# A Nanobody on the Receiver Domain of a Pleurocapsales Response Regulator

The surface considered here is a mixed one. Two helices supply Arg106, Glu107, Leu110 and Asn111, then Asp126, Ala129, Ile130, Arg133 and Tyr134. Between them lie a strand, Ala116 to Ser119, and the loop residues Asp115 and Pro121. Greasy patches therefore sit beside charged groups of both signs. The target is a response regulator from Pleurocapsales with a CheY-like receiver domain and an HD-GYP domain; the chain shown may be only one domain of it.

Target sequence: MDLNGFVDRFEASVEKTPLVLAVDGDEDNLLLVKYVVEQFNCTLLRATSSREALSLARENPPDLIVLEMVLPKLDGFELVRLLKNNGLTARIPLIAVTQLALPREREKILNVGCDAYLSKPYLFEDLEAILSRYLDRLPAMAVAAEAEERMCLLPE

The binder is a nanobody, numbered sequentially along the chain shown.

Starting design: QVQLVESGGGVVQPGRSLRLSCAASGSLSGLNTIGWYRQAPGKQRELVASIIVSTSETNYADSVKGRFTISRDNSKNTMYLQMNSLKPEDTAVYYCYAKVLVPPSPNLFYLYDYWGQGTQVTVSS

Here is the predicted structure of the unmutated complex.
């Protein structure tokens, strides 16, 4: 294999781009996630249902999944269980970003297998913290963009 | 940080009992789940038993139900695994584990995993 090709070097650089799967039945919530993820030089896959999310995650395993727990038909708890029981997806960090805001609901979400929990409404800084923590291969500029007390929906 | 130290392992004959202990220290205020995993030679680490701290709900692997009992003593930050009717297939390194909930902001919570060094249990005839 010749590794000295110009195209090969560019593709190797681009292959460091993290892949994020966002799962939410509400397209407006997905737009908010898209806005934040793109600032981190990440590729976003979007799903509006658990079944779509399973298909995408199996076909193109992401580096991080952020999911709303309230989803049509197959709910987010079942989605997490299915992801954790499949060897292709079991190790992917699962972050609940959800309207379920009660402490008992948070407890259930974490106990079903989510690695972190963010309740809605949320500040952009909280979602940025998730990306930085779980995608530590992000550009130094994104890391140096400190958590200045930004209002939600107020990009730089 | 959380530190977990197991004790109580050893060599026993089939049908006998052992009691494992796990002493926890450090920042325990967010303790969410505690339990035991085991790893036999050549096998993946598997859940043996766990307790959800807030509800005291216990969970057991099918292979140990009715023989093993998990318990805790909050006053000493110590967890126990009582292992009765031991079988050769229970031979493994047993690990204490904990999941700790850390809230870096009001809406954001992370779960951190902590593991002990393990204690050997050998059941041989």
């Amino acid at each position: 294999m010749d590794l000295n090709g110009f195209v090969d070097r560019f593709e190797a650089s681009v292959e460091k781009t993290p892949l994020v799967l966002a799962v939410d039945g509400d397209e407006d919530n997905l737009l908010l996630v898209k806005y934040v993820v793109e600032q981190f030089n990440c590729t976003l896959l979007r799903a509006t249902s658990s079944r779509e999310a399973l298909s995408l995650a199996r076909e193109n395993p992401p580096d991080l999944i952020v999911l709303e727990m309230v989803l049509p038909k197959l709910d987010g708890f079942e989605l997490v269980r299915l992801l954790k029981n499949n060897g292709l997806t079991a190790r992917i960090p699962l972050i609940a970003v959800t309207q379920l805001a009660l402490p008992r609901e948070r407890e259930k979400i974490l106990n079903v297998g989510c690695d972190a929990y963010l309740s809605k409404p949320y500040l952009f800084e909280d979602l940025e913290a998730i990306l930085s923590r779980y995608l530590d291969r992000l550009p130094a500029m994104a890391v140096a963009a400190e958590a200045e007390e930004r209002m939600c929906l107020l990009p730089e | 940080q959380v530190q977990l130290v197991e004790s109580g392992g050893g060599v026993v004959q089939p049908g006998r009992s052992l009691r494992l202990s796990c002493a926890a220290s450090g920042s325990l205020s967010g303790l969410n789940t505690i339990g035991w995993y085991r790893q036999a030679p050549g096998k993946q680490r598997e859940l043996v038993a766990s307790i959800i701290v807030s509800t005291s709900e216990t969970n057991y692997a099918d292979s140990v139900k009715g023989r093993f009992t998990i318990s805790r003593d909050n006053s000493k930050n110590t967890m126990y695994l009582q292992m009765n009717s031991l079988k050769p297939e229970d031979t493994a390194v047993y690990y204490c584990y904990a999941k700790v909930l850390v809230p870096p902001s009001p809406n954001l919570f992370y779960l951190y995993d902590y593991w002990g060094q393990g204690t050997q249990v050998t059941v041989s005839s």

In the starting model, the long CDR3 did most of the work. Leu101 and Leu111 lay against target Leu110, Leu108 against Leu118, Asp126 and Ile130, Phe109 against Arg106 and Tyr117, and Tyr110 against Ala116, Arg133 and Tyr134. Tyr112 packed on Arg133 and hydrogen-bonded to it. Ser105 hydrogen-bonded to Asp126, and Asn107 to Ser119 and Pro121. From CDR2, Ile52 touched Asn111 and Ser54 hydrogen-bonded to Glu107.

Structures and binding outcomes alike were computed from models, not measured. Each design below altered the working design, meaning the best one so far.

1. This design carried two CDR3 edits, Leu101→Phe and Tyr110→Ile. The double variant was predicted to engage the target about as strongly as the working design did, which stayed as it was. Phe101 still packed on target Leu110. Ile110 kept Arg133 but lost Ala116 and Tyr134, while binder Asn32 gained a hydrogen bond to Asn111. These gains and losses may have offset one another, though the pair cannot be separated.

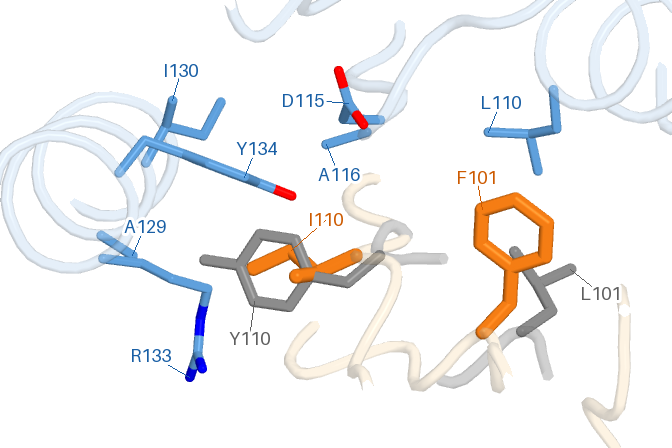
Close-up of Leu101→Phe and Tyr110→Ile near target Leu110, Ala116 and Arg133, with old side chains gray, new ones orange and target residues blue. Dashes in these pictures mark polar contacts in a single prediction; the text follows the consensus of the predictions, so the two can differ.

2. Two neighboring CDR3 edits came together, Phe109→Ala and Tyr110→Arg. Entry note: this variant was predicted to bind the target less tightly than the working design, which was kept. Phe109 had packed on Arg106 and Tyr117, and Tyr110 on Ala116, Arg133 and Tyr134. Neither replacement could be placed reliably. One likely difficulty was the positive charge of Arg110 in a region containing Arg133, but the share of each edit is unknown.

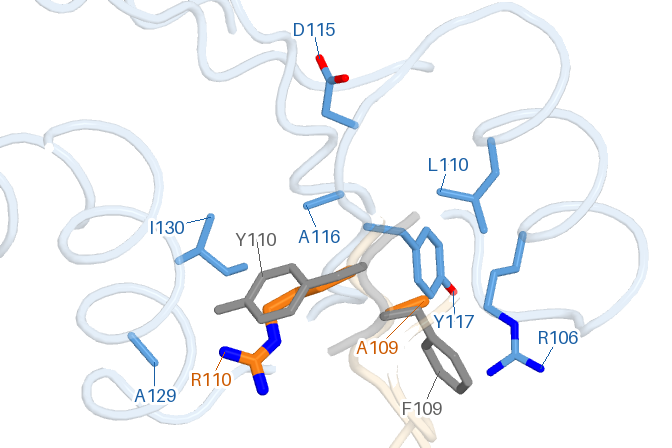
Close-up of Phe109→Ala and Tyr110→Arg, with target residues including Arg106, Ala116 and Tyr117.

3. The single edit was Leu108→Tyr, in the middle of CDR3. The takeaway was that predicted binding deteriorated badly, and Leu108 was retained. That leucine had rested on target Leu118, Asp126 and Ile130. The model gave no dependable position for Tyr108, so its new contacts cannot be described. The larger, more polar side chain was probably a poor substitute in a space occupied by leucine.

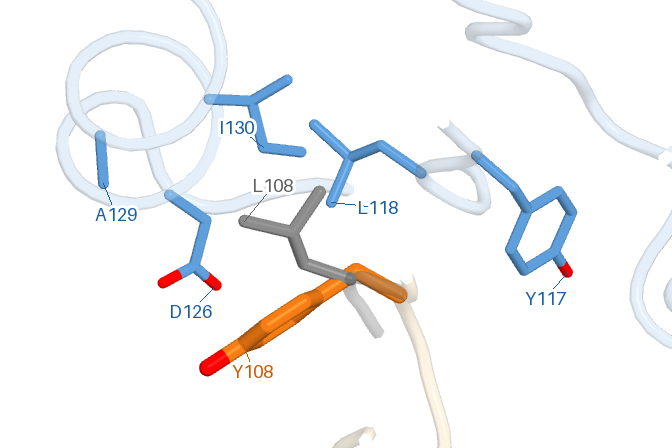
Close-up of Leu108→Tyr beside target Leu118, Asp126 and Ile130.

4. The edit was Ile34→Met, in CDR1. The Met34 variant was predicted to engage the target as strongly as the working design did, and Ile34 stayed. Neither side chain had a steady contact with the target. Exchanging one nonpolar residue for another at a position away from the interface would be expected to matter little.

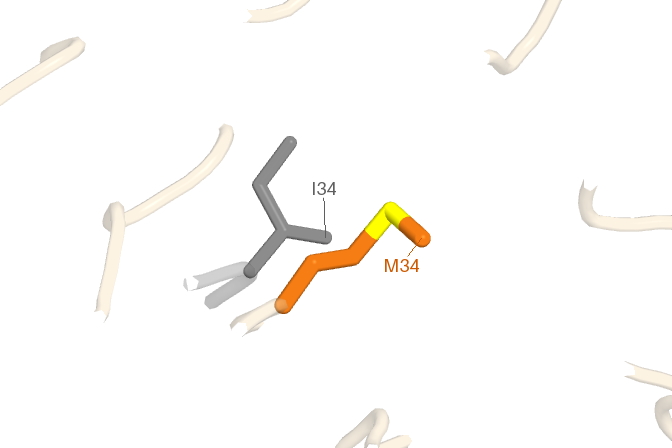
Close-up of Ile34→Met, with no target residue near enough to be drawn.

5. This design joined Leu108→Asp with Tyr110→Met. By prediction, it bound the target far less tightly than the working design, so neither edit was carried forward. Leu108 had packed on Leu118, Asp126 and Ile130, and Tyr110 on Ala116, Arg133 and Tyr134; the positions of both new side chains were uncertain. An acidic residue at 108 would probably be unwelcome near the target's own Asp126. How much Met110 contributed cannot be told.

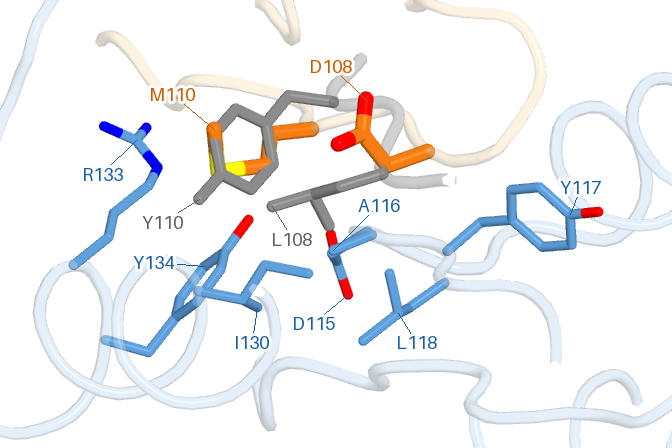
Close-up of Leu108→Asp and Tyr110→Met, with target residues including Ala116, Leu118 and Arg133.

6. The edit was Leu108→Ile, a change of shape with no change in size or polarity. Here the takeaway was a large predicted loss of binding, and leucine remained. Leu108 had covered Leu118, Asp126 and Ile130, whereas Ile108 had no trustworthy placement. Since both residues are equally greasy, the site may be sensitive to where the side chain branches.

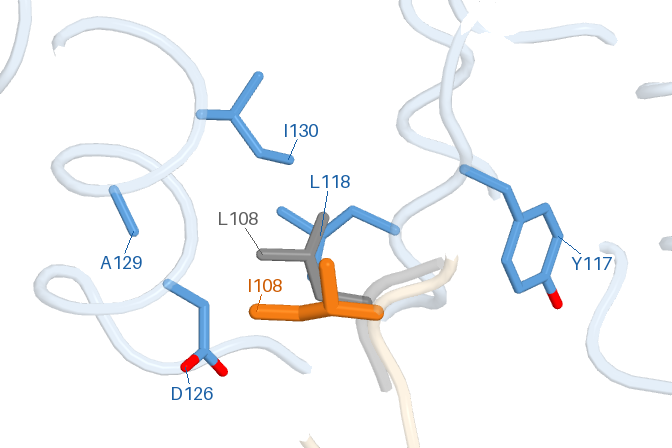
Close-up of Leu108→Ile beside target Leu118, Asp126 and Ile130.

7. Leu108→Ile was tried again, now with Tyr112→Phe. This pair was predicted to engage the target less strongly than the working design did, which again stood. The drop was plain, but not as large as with Ile108 alone. Phe112 lacks the hydroxyl of Tyr112, which had both packed on Arg133 and hydrogen-bonded to it. Neither new side chain was confidently placed, so the contacts do not explain why the pair fared less badly.

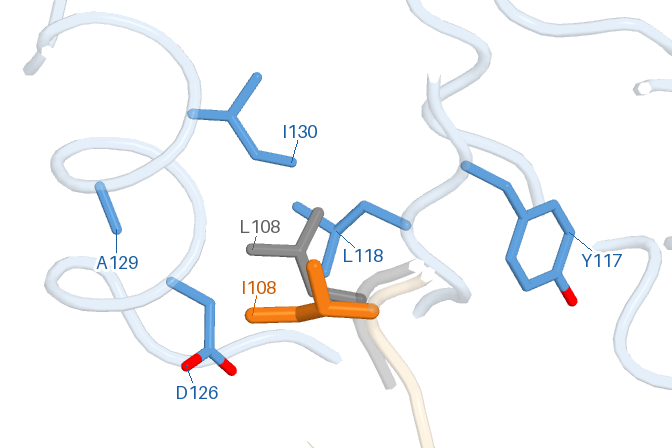
Close-up of Leu108→Ile, from the design that also carried Tyr112→Phe, near target Leu118 and Ile130.

8. The edit was Tyr110→Ser, made alone. Entry note: the Ser110 variant was predicted to bind less tightly than the working design, and Tyr110 was kept. Tyr110 had spread over Ala116, Arg133 and Tyr134. Ser110 had no reliable pose, but serine is small and polar, so it probably could not replace the surface covered by an aromatic ring.

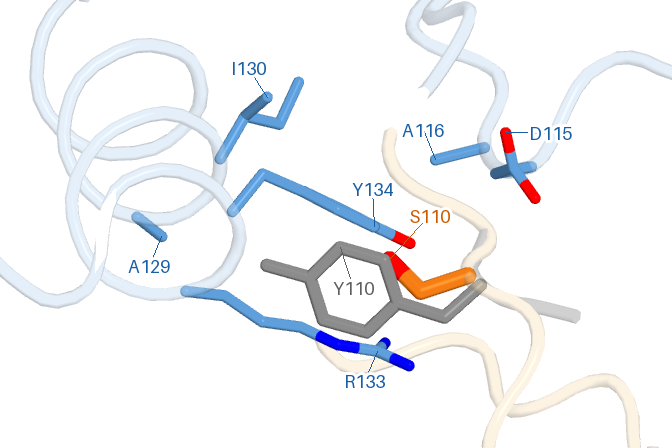
Close-up of Tyr110→Ser near target Ala116, Arg133 and Tyr134.

9. The edit was Tyr110→Phe, which removes only a hydroxyl. The takeaway was that predicted binding improved, and Phe110 entered the working design. The ring still packed on Ala116, Arg133 and Tyr134, and now also on Ala129 and Ile130. The backbone of Leu111 gained a hydrogen bond to Arg133. A less polar ring probably suited the nonpolar part of this surface better.

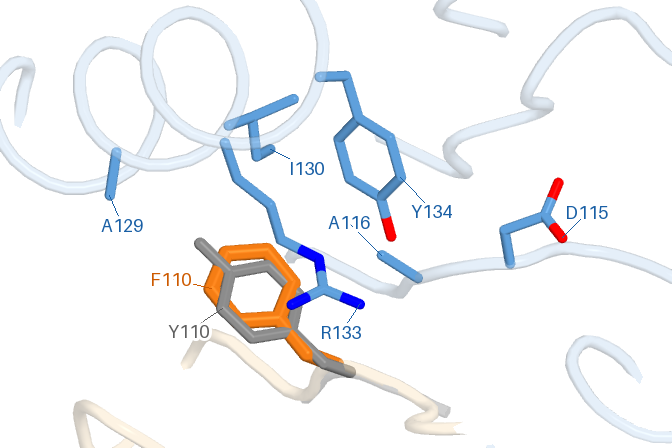
Close-up of Tyr110→Phe with target Ala116, Ala129, Ile130 and Arg133.

10. With Phe110 in place, the next edit was Phe109→Gly. The Gly109 variant was predicted to engage the target more strongly than the working design did, and it was carried forward. The packing of Phe109 on Arg106 and Tyr117 disappeared, but the backbone pairing with Tyr117 remained. Elsewhere, Ser54 gained a hydrogen bond to Asn111, Leu101 packed on Tyr117, and the Pro106 backbone hydrogen-bonded to target Arg106. Removing the bulky ring may have let these neighbors settle closer.

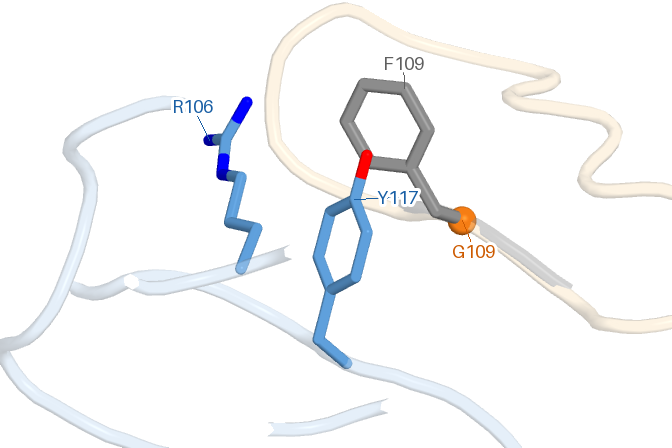
Close-up of Phe109→Gly near target Arg106 and Tyr117.

11. Two edits were made at the end of the contact stretch, Leu111→Ile and Tyr112→His. By prediction, this variant bound the target less tightly than the working design, and both original residues stayed. Ile111 kept every contact of Leu111: packing on Leu110 and Asp115, and backbone hydrogen bonds to Asp115 and Arg133. His112 made only slight contact with Arg133, where Tyr112 had packed and hydrogen-bonded. That weakened contact is the likelier cause, though the edits were not tested apart.

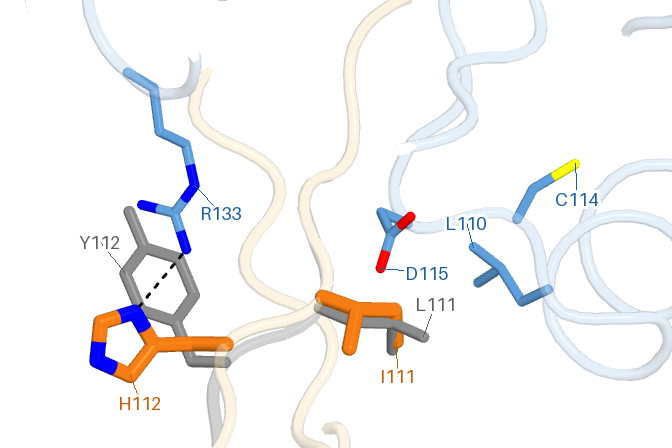
Close-up of Leu111→Ile and Tyr112→His with target Leu110, Asp115 and Arg133.

12. This design paired Pro103→Val with Tyr112→Asp. The takeaway was an improvement in predicted binding, and both edits joined the working design. Tyr112 had packed on Arg133 and hydrogen-bonded to it; Asp112 formed a salt bridge with it instead. Residue 103 was only lightly in contact with Tyr117 before and after, and Leu101 lost its packing on Tyr117. The pairing of opposite charges probably helped, but Val103 was never tested alone.

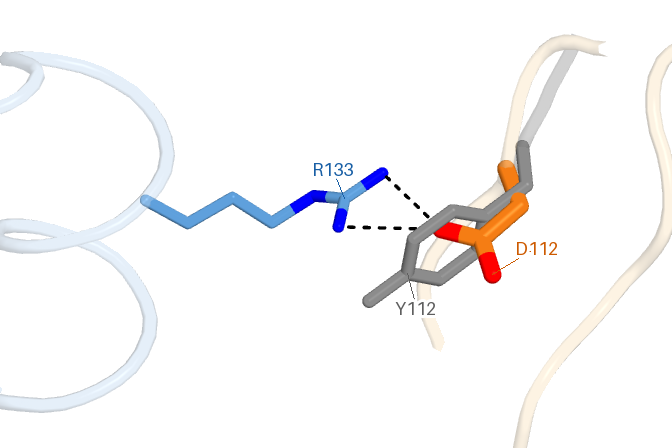
Close-up of Tyr112→Asp with target Arg133.

13. The edit was Ser54→Tyr, in CDR2. The Tyr54 variant was predicted to engage the target less strongly than the working design did, so serine was retained. Ser54 had packed on Glu107 and hydrogen-bonded to Asn111. Tyr54 had only a marginal contact with Glu107 and no longer bonded to Asn111. The larger side chain probably fitted this spot less well.

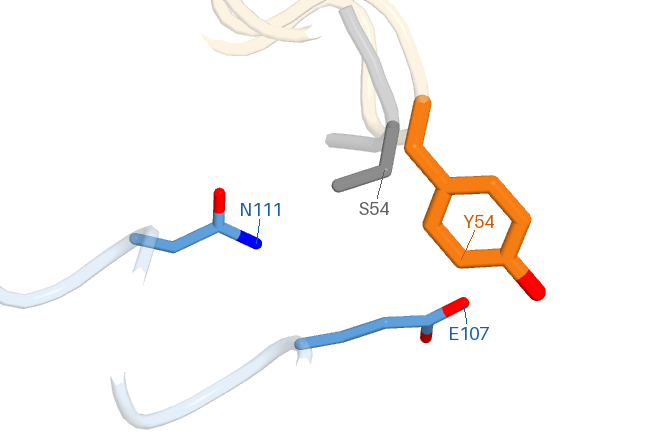
Close-up of Ser54→Tyr near target Glu107 and Asn111.

14. The edit was Gly109→Phe, restoring the starting residue in the newer background. Entry note: this variant was predicted to bind less tightly than the working design, and Gly109 stayed. Phe109 regained its packing on Arg106 and Tyr117 and kept the backbone pairing with Tyr117. However, Asn32 and Ser54 lost their hydrogen bonds to Asn111, and Asn107 lost its packing on Ser119. The bulky ring probably cost more around it than it earned.

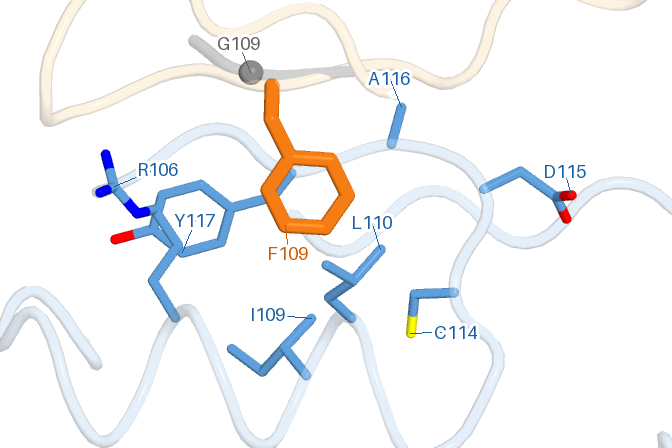
Close-up of Gly109→Phe with target residues including Arg106, Leu110 and Tyr117.

15. The edit was Gly109→Arg. The takeaway was that predicted binding deteriorated, and glycine was kept. Arg109 packed on Arg106 and Tyr117 and preserved the backbone pairing, but it set a positive charge close to that of Arg106. Also lost were the Ser54 bond to Asn111, Leu101 packing on Leu110, and the Pro106 backbone bond to Arg106. Bulk and like charge may both have counted against it.

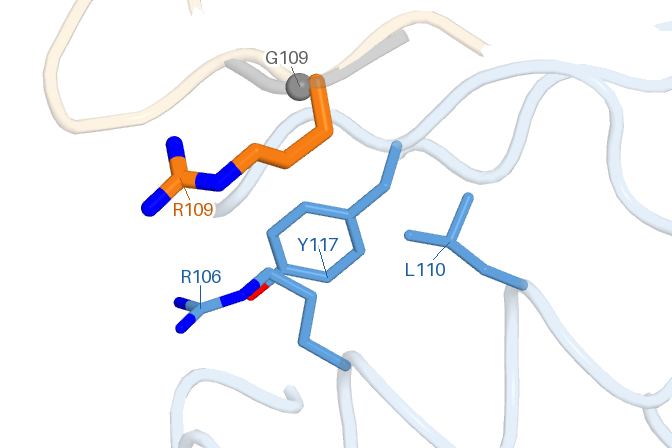
Close-up of Gly109→Arg with target Arg106, Leu110 and Tyr117.

The best design overall was the one carrying Pro103→Val, Phe109→Gly, Tyr110→Phe and Tyr112→Asp. It was predicted to bind far more strongly than the starting design, with a confidently modelled interface.

Final design: QVQLVESGGGVVQPGRSLRLSCAASGSLSGLNTIGWYRQAPGKQRELVASIIVSTSETNYADSVKGRFTISRDNSKNTMYLQMNSLKPEDTAVYYCYAKVLVVPSPNLGFLDDYWGQGTQVTVSS

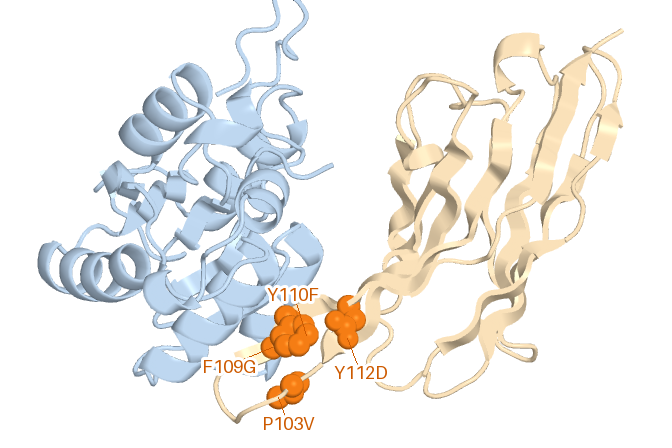
The whole final complex, with the target pale blue, the binder pale orange and the side chains that differ from the start shown as orange spheres.

From a binder, this target appears to want a closely fitted CDR3, supported by small polar contacts from the other loops. The predictions favor leucine at 108, against Leu118, Asp126 and Ile130; every design that replaced it fared worse, even with isoleucine. At 110 they favor a nonpolar aromatic ring, with phenylalanine ahead of tyrosine and serine behind both. Isoleucine was tolerated there alongside Phe101, while arginine and methionine were tried only in company with other edits. At 109 glycine is favored, since its backbone pairs with Tyr117 without the crowding or like charge that larger residues may bring near Arg106. At 112 an acidic side chain facing Arg133 looks best, although its benefit was not separated from that of Val103. Ser54, small and able to hydrogen-bond to Asn111, is preferred to tyrosine. Leu101 and Leu111 supply greasy contact with Leu110, but their edits were never isolated. The main things to avoid are reshaping residue 108, adding bulk at 109, and giving up a strong polar contact with Arg133.